# Substitutions in a minibinder against a Samistivirus ParB-like nuclease domain protein

The target is the ParB-like nuclease domain protein from Samistivirus.

Target sequence: MAKVSVAKLIESAIFNDAEAKGHTTWQMLEEKFDDLFIGNPTFLESIQADGIQTPIMYQPDENKVYEGHHRILCAWLLNIEDIEYTTEWYVQFDEAEICLFE

Starting binder sequence: NKLKKKRRKRRALNALKYVQKALKAVLAAKVSARQLLIIAGWVYNQVKILRKKYKDSPEVQKALDETEEAADDLVEEAEKLQ

A model of the two together, with the target as the first chain:
Amino acid sequence: MAKVSVAKLIESAIFNDAEAKGHTTWQMLEEKFDDLFIGNPTFLESIQADGIQTPIMYQPDENKVYEGHHRILCAWLLNIEDIEYTTEWYVQFDEAEICLFE
Amino acid sequence: NKLKKKRRKRRALNALKYVQKALKAVLAAKVSARQLLIIAGWVYNQVKILRKKYKDSPEVQKALDETEEAADDLVEEAEKLQ
């Protein structure tokens, strides 16, 4: 199981949606925090109780996160130092979207 | 319409209860003083937005007061850690 430091991701990784919007990583994390308050306030509680059960989609050669932004936020909030990742695509993008991000 | 607005208000009240619970979990996670202050700041920003949105609802304003008090606990803990 491959793991990556949450602190390293927040410090240096490219987040696909933040890149697309021209937002900083911290602007993106605040937006995801706001999403949890408005739309899914129990998500943090579920992570605390059950842990993070789905690896994030992260490409280490690009240093780029494609999926799992809320999980990264929750790991940071709960002092979880490392998060599991996969290079496999479990969220489907059309070919144009994949080319744009790669 | 009145029924749709009443449902949104009830969902907001329930969401704020869960937020208060989530902030207690953050406090228990023993995160750094810096993290506590960042999180509290994000909560204060959300409280500010929701106070405007629900300015005419005393029930929501009370729940926002309680949520703000929970965020204040994060700041107090951060001050103890410094």

Every structure here, and every gain, loss or tie in binding, is computed rather than measured.

## Design 1: Q46V

What is your call on Q46V in the binder's second helix: keep, cut, or indifferent?

Prediction: Cut; modelled binding worsens sharply. In the starting binder, Q46 hydrogen-bonds to target D34 and rests against D34 and F37. The valine design has no reliable placement on the target, perhaps because a short, nonpolar side chain offers the aspartate no partner. The starting binder remains the template, the best design so far and the basis for the next.

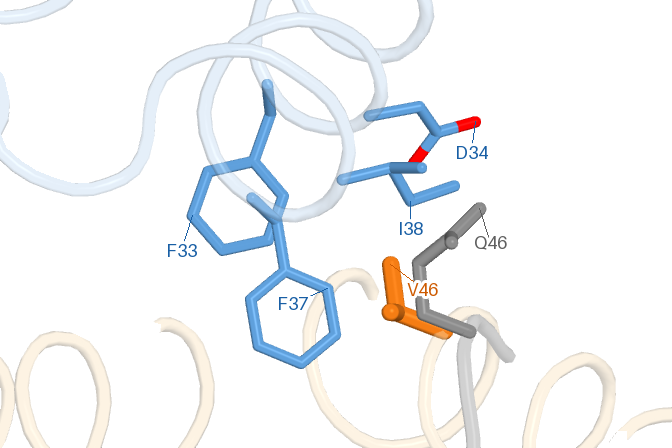
Q46V is shown near target F33, D34, F37 and I38, with the old side chain gray, the new one orange and target residues blue. Only one of the repeated predictions is pictured each time, with dashes for its possible hydrogen bonds; the text goes by what most predictions agree on, which may be fewer bonds.

## Design 2: V31L

Would V31L, in the loop after the binder's first helix, tighten or loosen the grip on the target?

Prediction: It is expected to loosen it greatly. Binder V31 lies against N79 in a target loop, whereas the leucine design yields no trustworthy complex. Leucine is also hydrophobic, so its extra length or different branching may be the difficulty.

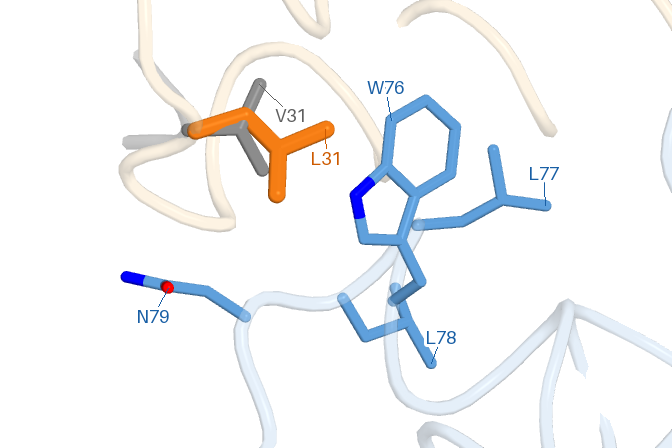
V31L is overlaid on the template's pose, beside target W76, L77, L78 and N79.

## Design 3: W42I

What's the verdict on W42I in the binder's second helix?

Prediction: Unfavourable, with much weaker computed binding. Binder W42 spreads across a helical patch of the target formed by W26, L29, E30, F33, L73 and W76. With isoleucine, the binder's position becomes uncertain. A small, branched side chain probably cannot cover the surface that the broad indole ring does.

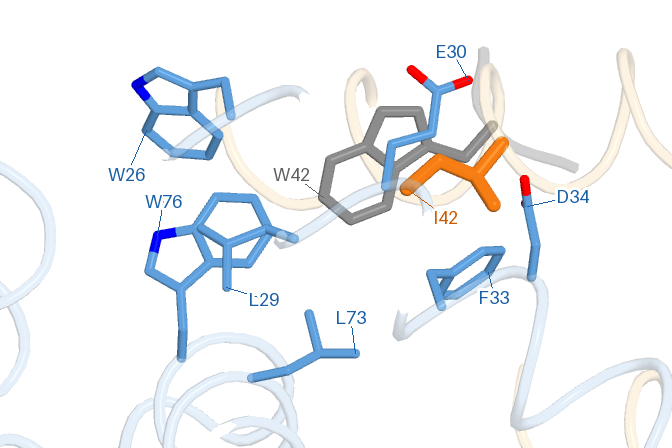
W42I is superimposed on the template's pose, among target W26, L29, E30, F33, L73 and W76.

## Design 4: I39W

Keep, cut, or indifferent: where does I39W, in the binder's second helix, belong?

Prediction: Cut; predicted binding falls steeply. Binder I39 makes hydrophobic contact with target W76 and L77, and no dependable bound structure emerges with tryptophan in its place. The space plausibly suits a compact aliphatic group better than a rigid double ring.

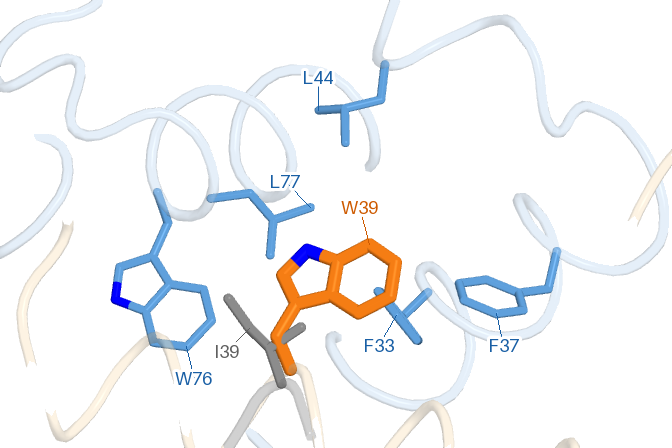
I39W is laid onto the template's pose, near target F33, F37, L44, W76 and L77.

## Design 5: W42F

Does W42F tighten or loosen the binder's hold?

Prediction: The modelled hold is far looser. Phenylalanine keeps an aromatic ring where the binder's tryptophan meets target W26, F33, W76 and their neighbours, yet the design does not dock convincingly. Aromatic character alone seems insufficient, which suggests that the size and shape of the indole matter.

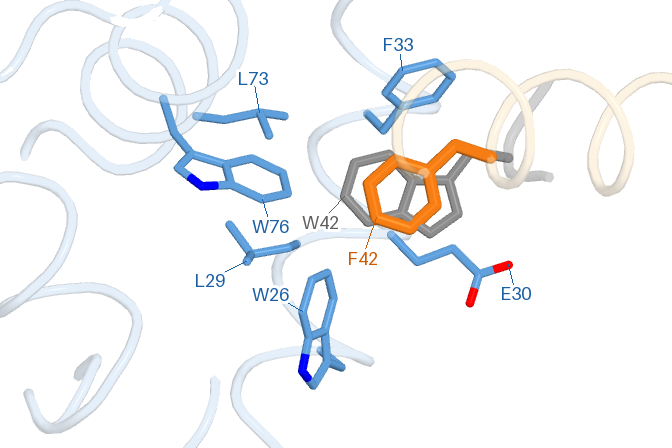
W42F appears with target W26, L29, E30, F33, L73 and W76.

## Design 6: V19I

What's the verdict on V19I in the binder's first helix?

Prediction: Unfavourable, with a large drop in expected binding. Binder V19 sits against the ring of target F37. Isoleucine adds just one carbon, but leaves the bound arrangement in doubt. Crowding is possible, though the contacts do not explain so large an effect.

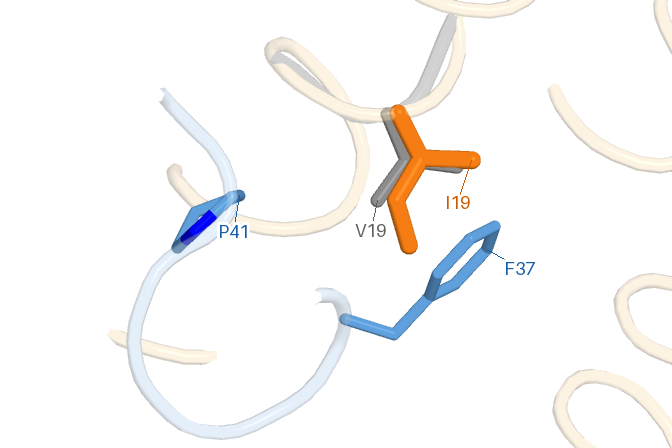
V19I is overlaid on the template's pose, next to target F37 and P41.

## Design 7: Q46K

Make a call on Q46K in the binder's second helix: keep, cut, or indifferent?

Prediction: Keep; computed binding improves. The binder's glutamine hydrogen-bonds to target D34 and touches F37. Lysine gives up the F37 contact but stays against D34 and forms a salt bridge with it. A positive charge on a long, flexible side chain appears to suit this acidic spot better than a neutral amide. Q46K is carried into the template.

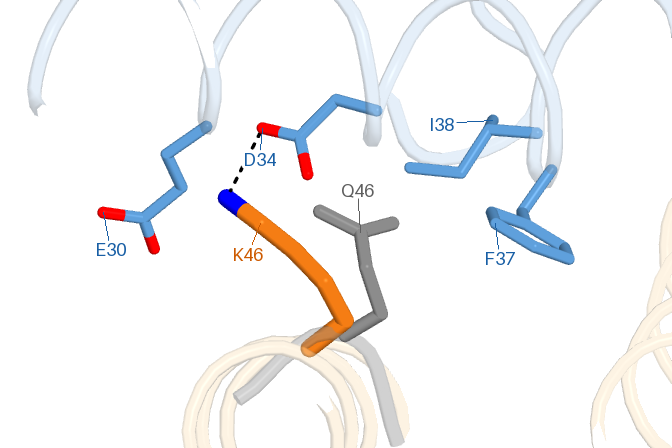
Q46K is shown beside target E30, D34, F37 and I38.

## Design 8: I39K

Would I39K tighten or loosen the binder's grip?

Prediction: It should loosen it severely. In the current template, binder I39 nestles against target F33, W76 and L77, while the lysine design has no credible binding position. These hydrophobic neighbours would probably shield the charge from water without supplying an acidic partner.

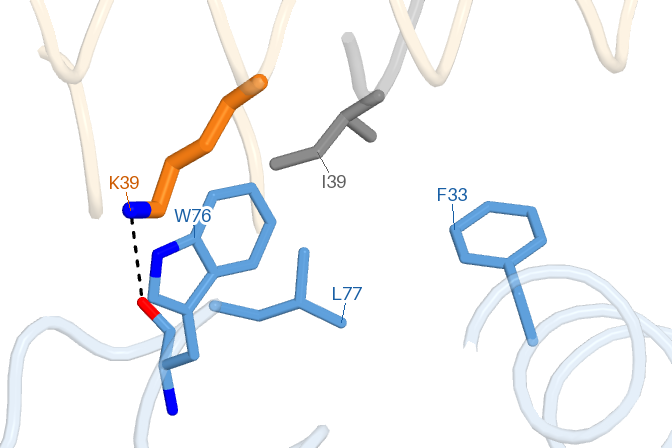
I39K is drawn with target F33, W76 and L77.

## Design 9: W42L

How would you judge W42L in the binder?

Prediction: Unfavourable; modelled binding is far weaker. The binder's tryptophan spans the target surface from W26 and L29 to L73 and W76, and leucine gives no well-defined complex. As with isoleucine and phenylalanine, a smaller hydrophobic group apparently cannot stand in for the wide, flat ring system.

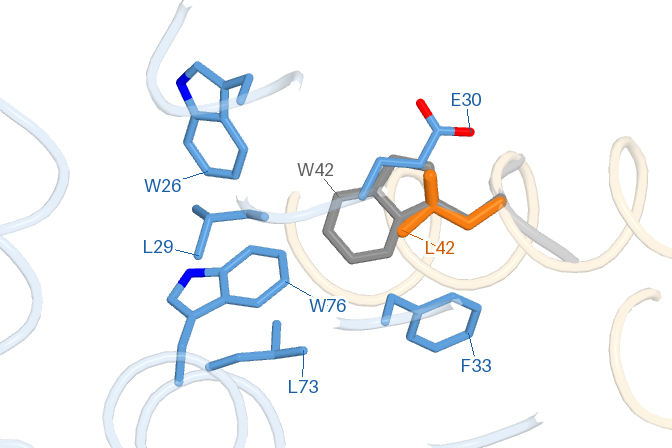
W42L is placed on the template's pose, amid target W26, L29, E30, F33, L73 and W76.

## Design 10: Y18I

Is Y18I, in the binder's first helix, one to keep, one to cut, or a matter of indifference?

Prediction: Cut; expected binding worsens greatly. Binder Y18 leans on target P41 and T42, where a loop enters a helix. With isoleucine, the binder cannot be placed with any certainty. Aromatic rings often stack well on proline, and losing that flat face may account for the decline.

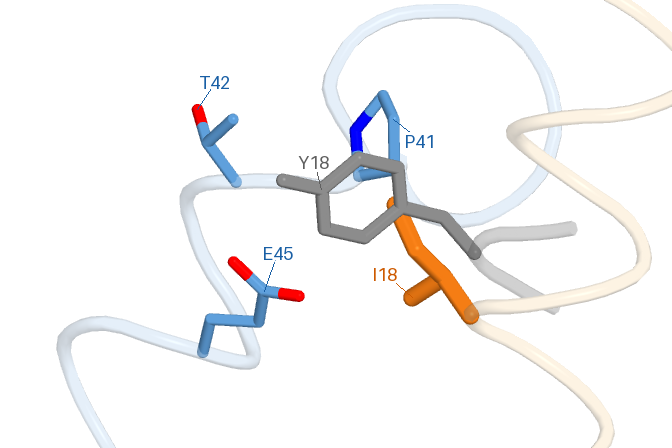
Y18I appears alongside target P41, T42 and E45.

## Design 11: A25M

Would A25M, in the binder's first helix, tighten or loosen the grip?

Prediction: It is expected to tighten it greatly. Binder A25 only grazes target Q48, whereas methionine reaches L44, E45, Q48 and L78. Binder K21 also gains packing against target E45. The flexible, nonpolar side chain seems to fill room that alanine leaves empty, linking leucines from separate target helices. A25M joins Q46K in the template.

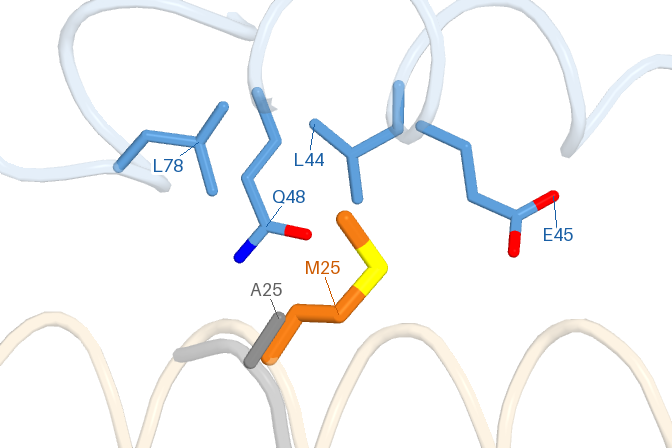
A25M is shown among target L44, E45, Q48 and L78.

## Design 12: V31Q

What's the verdict on V31Q in the binder's loop?

Prediction: Unfavourable, with much weaker predicted binding. Glutamine trades valine's contact with target N79 for a hydrogen bond to the backbone of target L77. Meanwhile, binder K30 loses its backbone hydrogen bond to N79. Together with V31L, this suggests that compact valine seats the loop in a way longer side chains do not, even when they make a bond of their own.

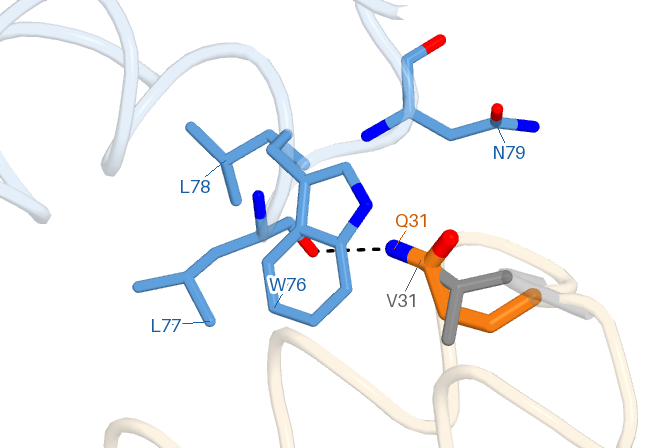
V31Q is pictured near target W76, L77, L78 and N79.

## Design 13: V26E

What is your call on V26E in the binder's first helix: keep, cut, or indifferent?

Prediction: Cut; modelled binding worsens. Both valine and glutamate touch target L77. Elsewhere, binder Q35 gains a hydrogen bond to target W76, but binder M25 loses contact with target L78. The cost may come from setting a charge against leucine, from the disturbed methionine packing, or from both.

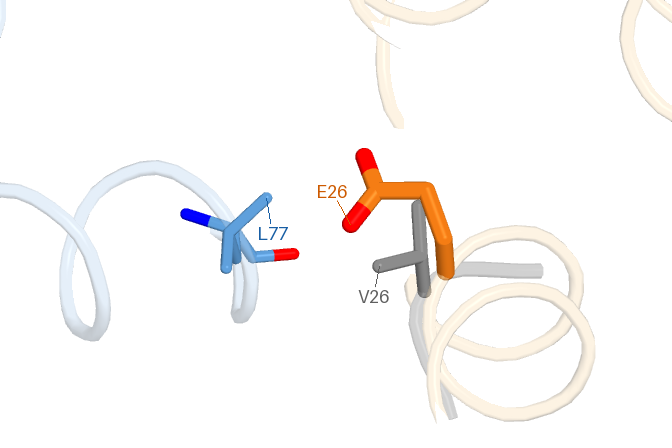
V26E is shown next to target L77.

## Design 14: A15F

Does A15F, in the binder's first helix, tighten or loosen the hold on the target?

Prediction: The computed hold tightens. Binder A15 reaches only target F37, while phenylalanine lies against D34, F37 and I38. In addition, binder V19 picks up target F33, and binder K46 adds a salt bridge to target E30. The ring probably extends the hydrophobic interface along this target helix, and the neighbouring gains may contribute. The template now carries A15F/A25M/Q46K.

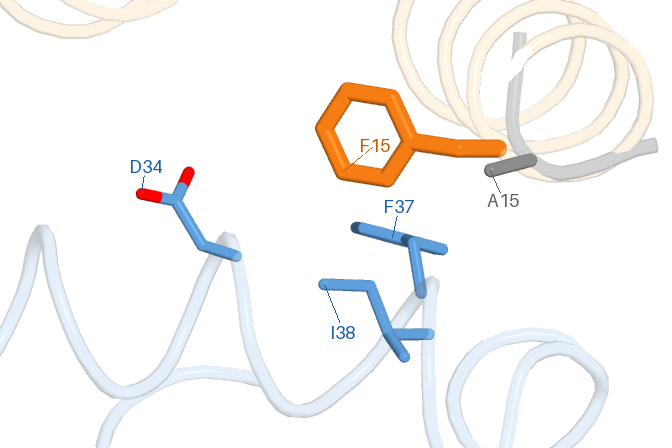
A15F is drawn beside target D34, F37 and I38.

## Design 15: Q35F

What verdict does Q35F, in the binder's second helix, receive?

Prediction: Unfavourable; expected binding drops sharply. Binder Q35 rests on target W76 and hydrogen-bonds to its backbone. Phenylalanine leaves the complex poorly determined. Its side chain cannot donate that bond, which may matter more than offering a ring to the target's tryptophan.

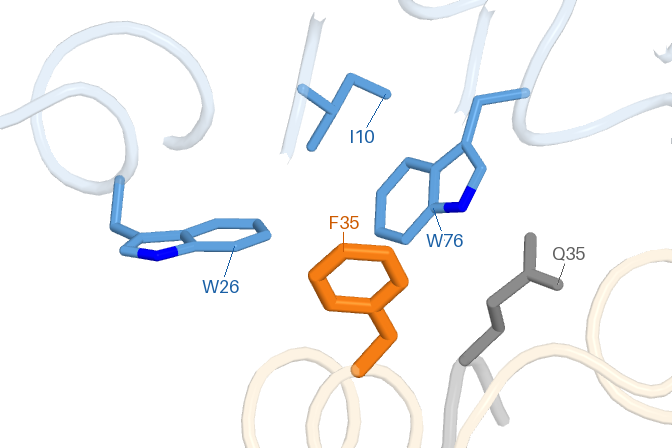
Q35F appears with target I10, W26 and W76.

## Design 16: Q35M

Keep, cut, or indifferent: how do you rate Q35M in the binder?

Prediction: Cut; computed binding is far worse. Methionine resembles glutamine in length and flexibility, yet this design also lacks a reliable bound position. That points toward the missing hydrogen bond to the target's W76 backbone, more than bulk, as the weakness it shares with Q35F.

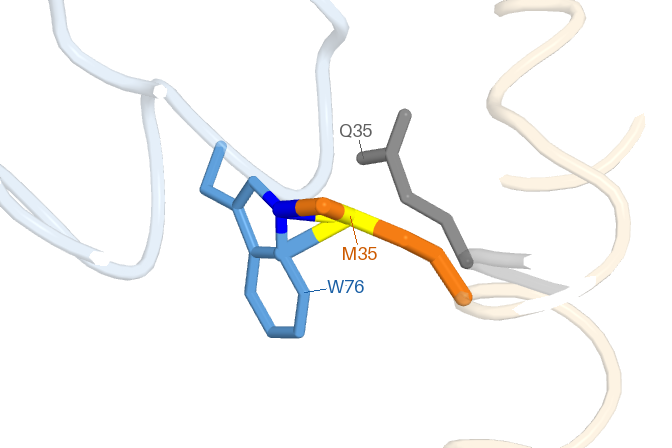
Q35M is pictured beside target W76.

## Design 17: W42K

Would W42K tighten or loosen the binder's grip on the target?

Prediction: The modelled grip loosens drastically. In this template, binder W42 covers target L29, E30, F33, L73 and W76. Lysine could in principle pair with E30, but no convincing complex results. Like the other replacements here it lacks the indole's breadth, and its charge likely suits the mostly nonpolar patch poorly.

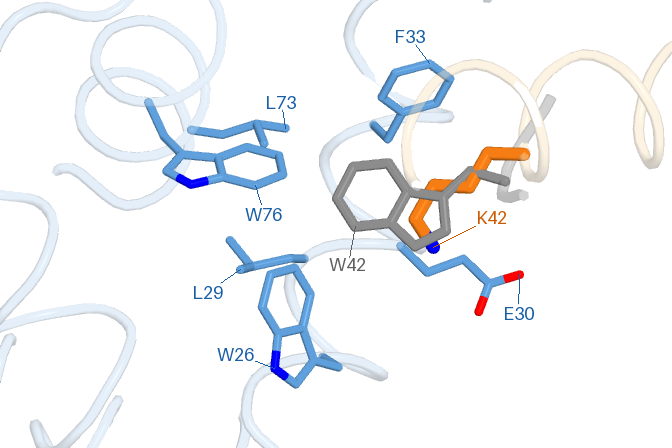
W42K is shown amid target W26, L29, E30, F33, L73 and W76.

## Design 18: I38L

What's the verdict on I38L in the binder's second helix?

Prediction: Unfavourable, with a large loss of predicted binding. Isoleucine and leucine both contact target W26 and W76. Farther away, binder Y18 gains target F37 and loses T42. The different branching may shift how the binder sits, but these modest contact changes do not account for the size of the loss.

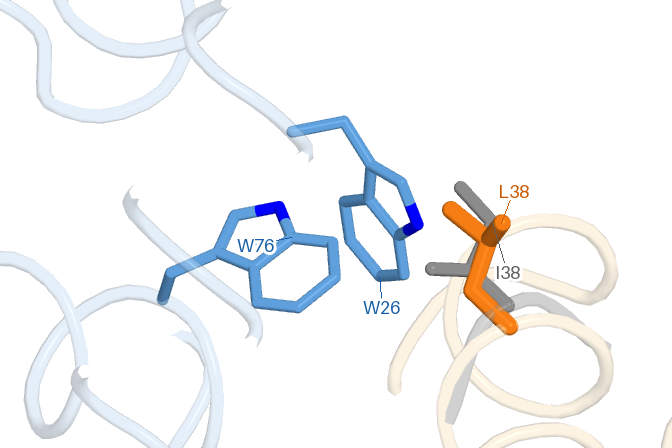
I38L is drawn near target W26 and W76.

## Design 19: Q35R

Make a call on Q35R in the binder: keep, cut, or indifferent?

Prediction: Indifferent; modelled binding is about flat. Arginine preserves both the packing against target W76 and the hydrogen bond to its backbone. Binder Y18 gains target F37, while binder V19 loses target F33. Set beside Q35F and Q35M, this supports the idea that the position needs a hydrogen-bond donor. The template retains glutamine.

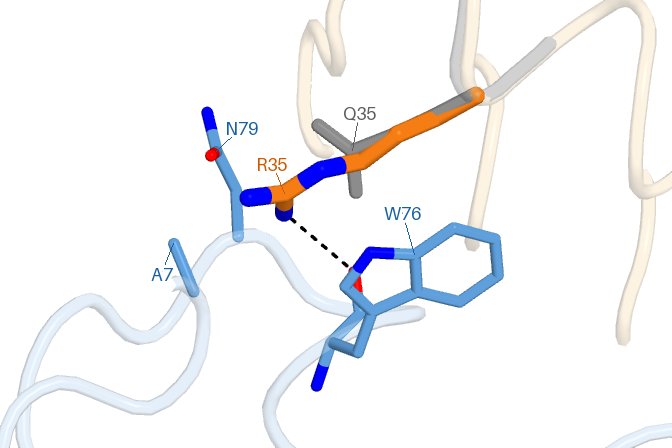
Q35R appears alongside target A7, W76 and N79.

## The design carrying A15F/A25M/Q46K

The best design overall combines A15F/A25M/Q46K. It is predicted to bind far better than the starting binder, and its interface is modelled with confidence.

Final binder sequence: NKLKKKRRKRRALNFLKYVQKALKMVLAAKVSARQLLIIAGWVYNKVKILRKKYKDSPEVQKALDETEEAADDLVEEAEKLQ

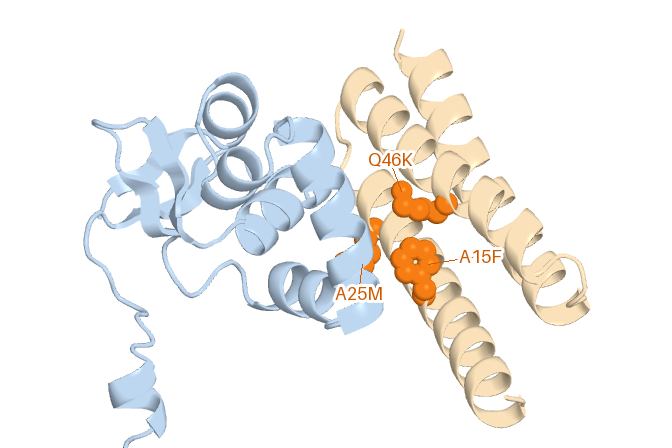
The whole final complex shows the target in pale blue and the binder in pale orange, with side chains that differ from the start as orange spheres.

## What this target wants from a binder

The predictions favour a closely fitted hydrophobic centre. On the binder's second helix, that means tryptophan at 42 against target L29, F33, L73 and W76, with isoleucines at 38 and 39 around target W76. Polar partners flank this centre: a donor such as glutamine or arginine at binder position 35 for the target's W76 backbone, and lysine at 46 for target E30 and D34.

On the binder's first helix, the predictions favour larger nonpolar side chains at two sites where alanine makes little contact: methionine at 25 for target L44 and L78, and phenylalanine at 15 for target F37 and I38. They also favour retaining tyrosine at 18 over target P41, and compact valines at binder positions 19, 26 and 31, facing target F37, L77 and N79 respectively.

The changes to avoid in the binder, by these predictions, are shrinking W42, placing charge against hydrophobic surface at 26 or 39, removing the polar group at 35 or 46, and adding bulk at 19, 31 or 39. Chemical similarity is no guarantee, since V19I, V31L and I38L all carry large predicted costs.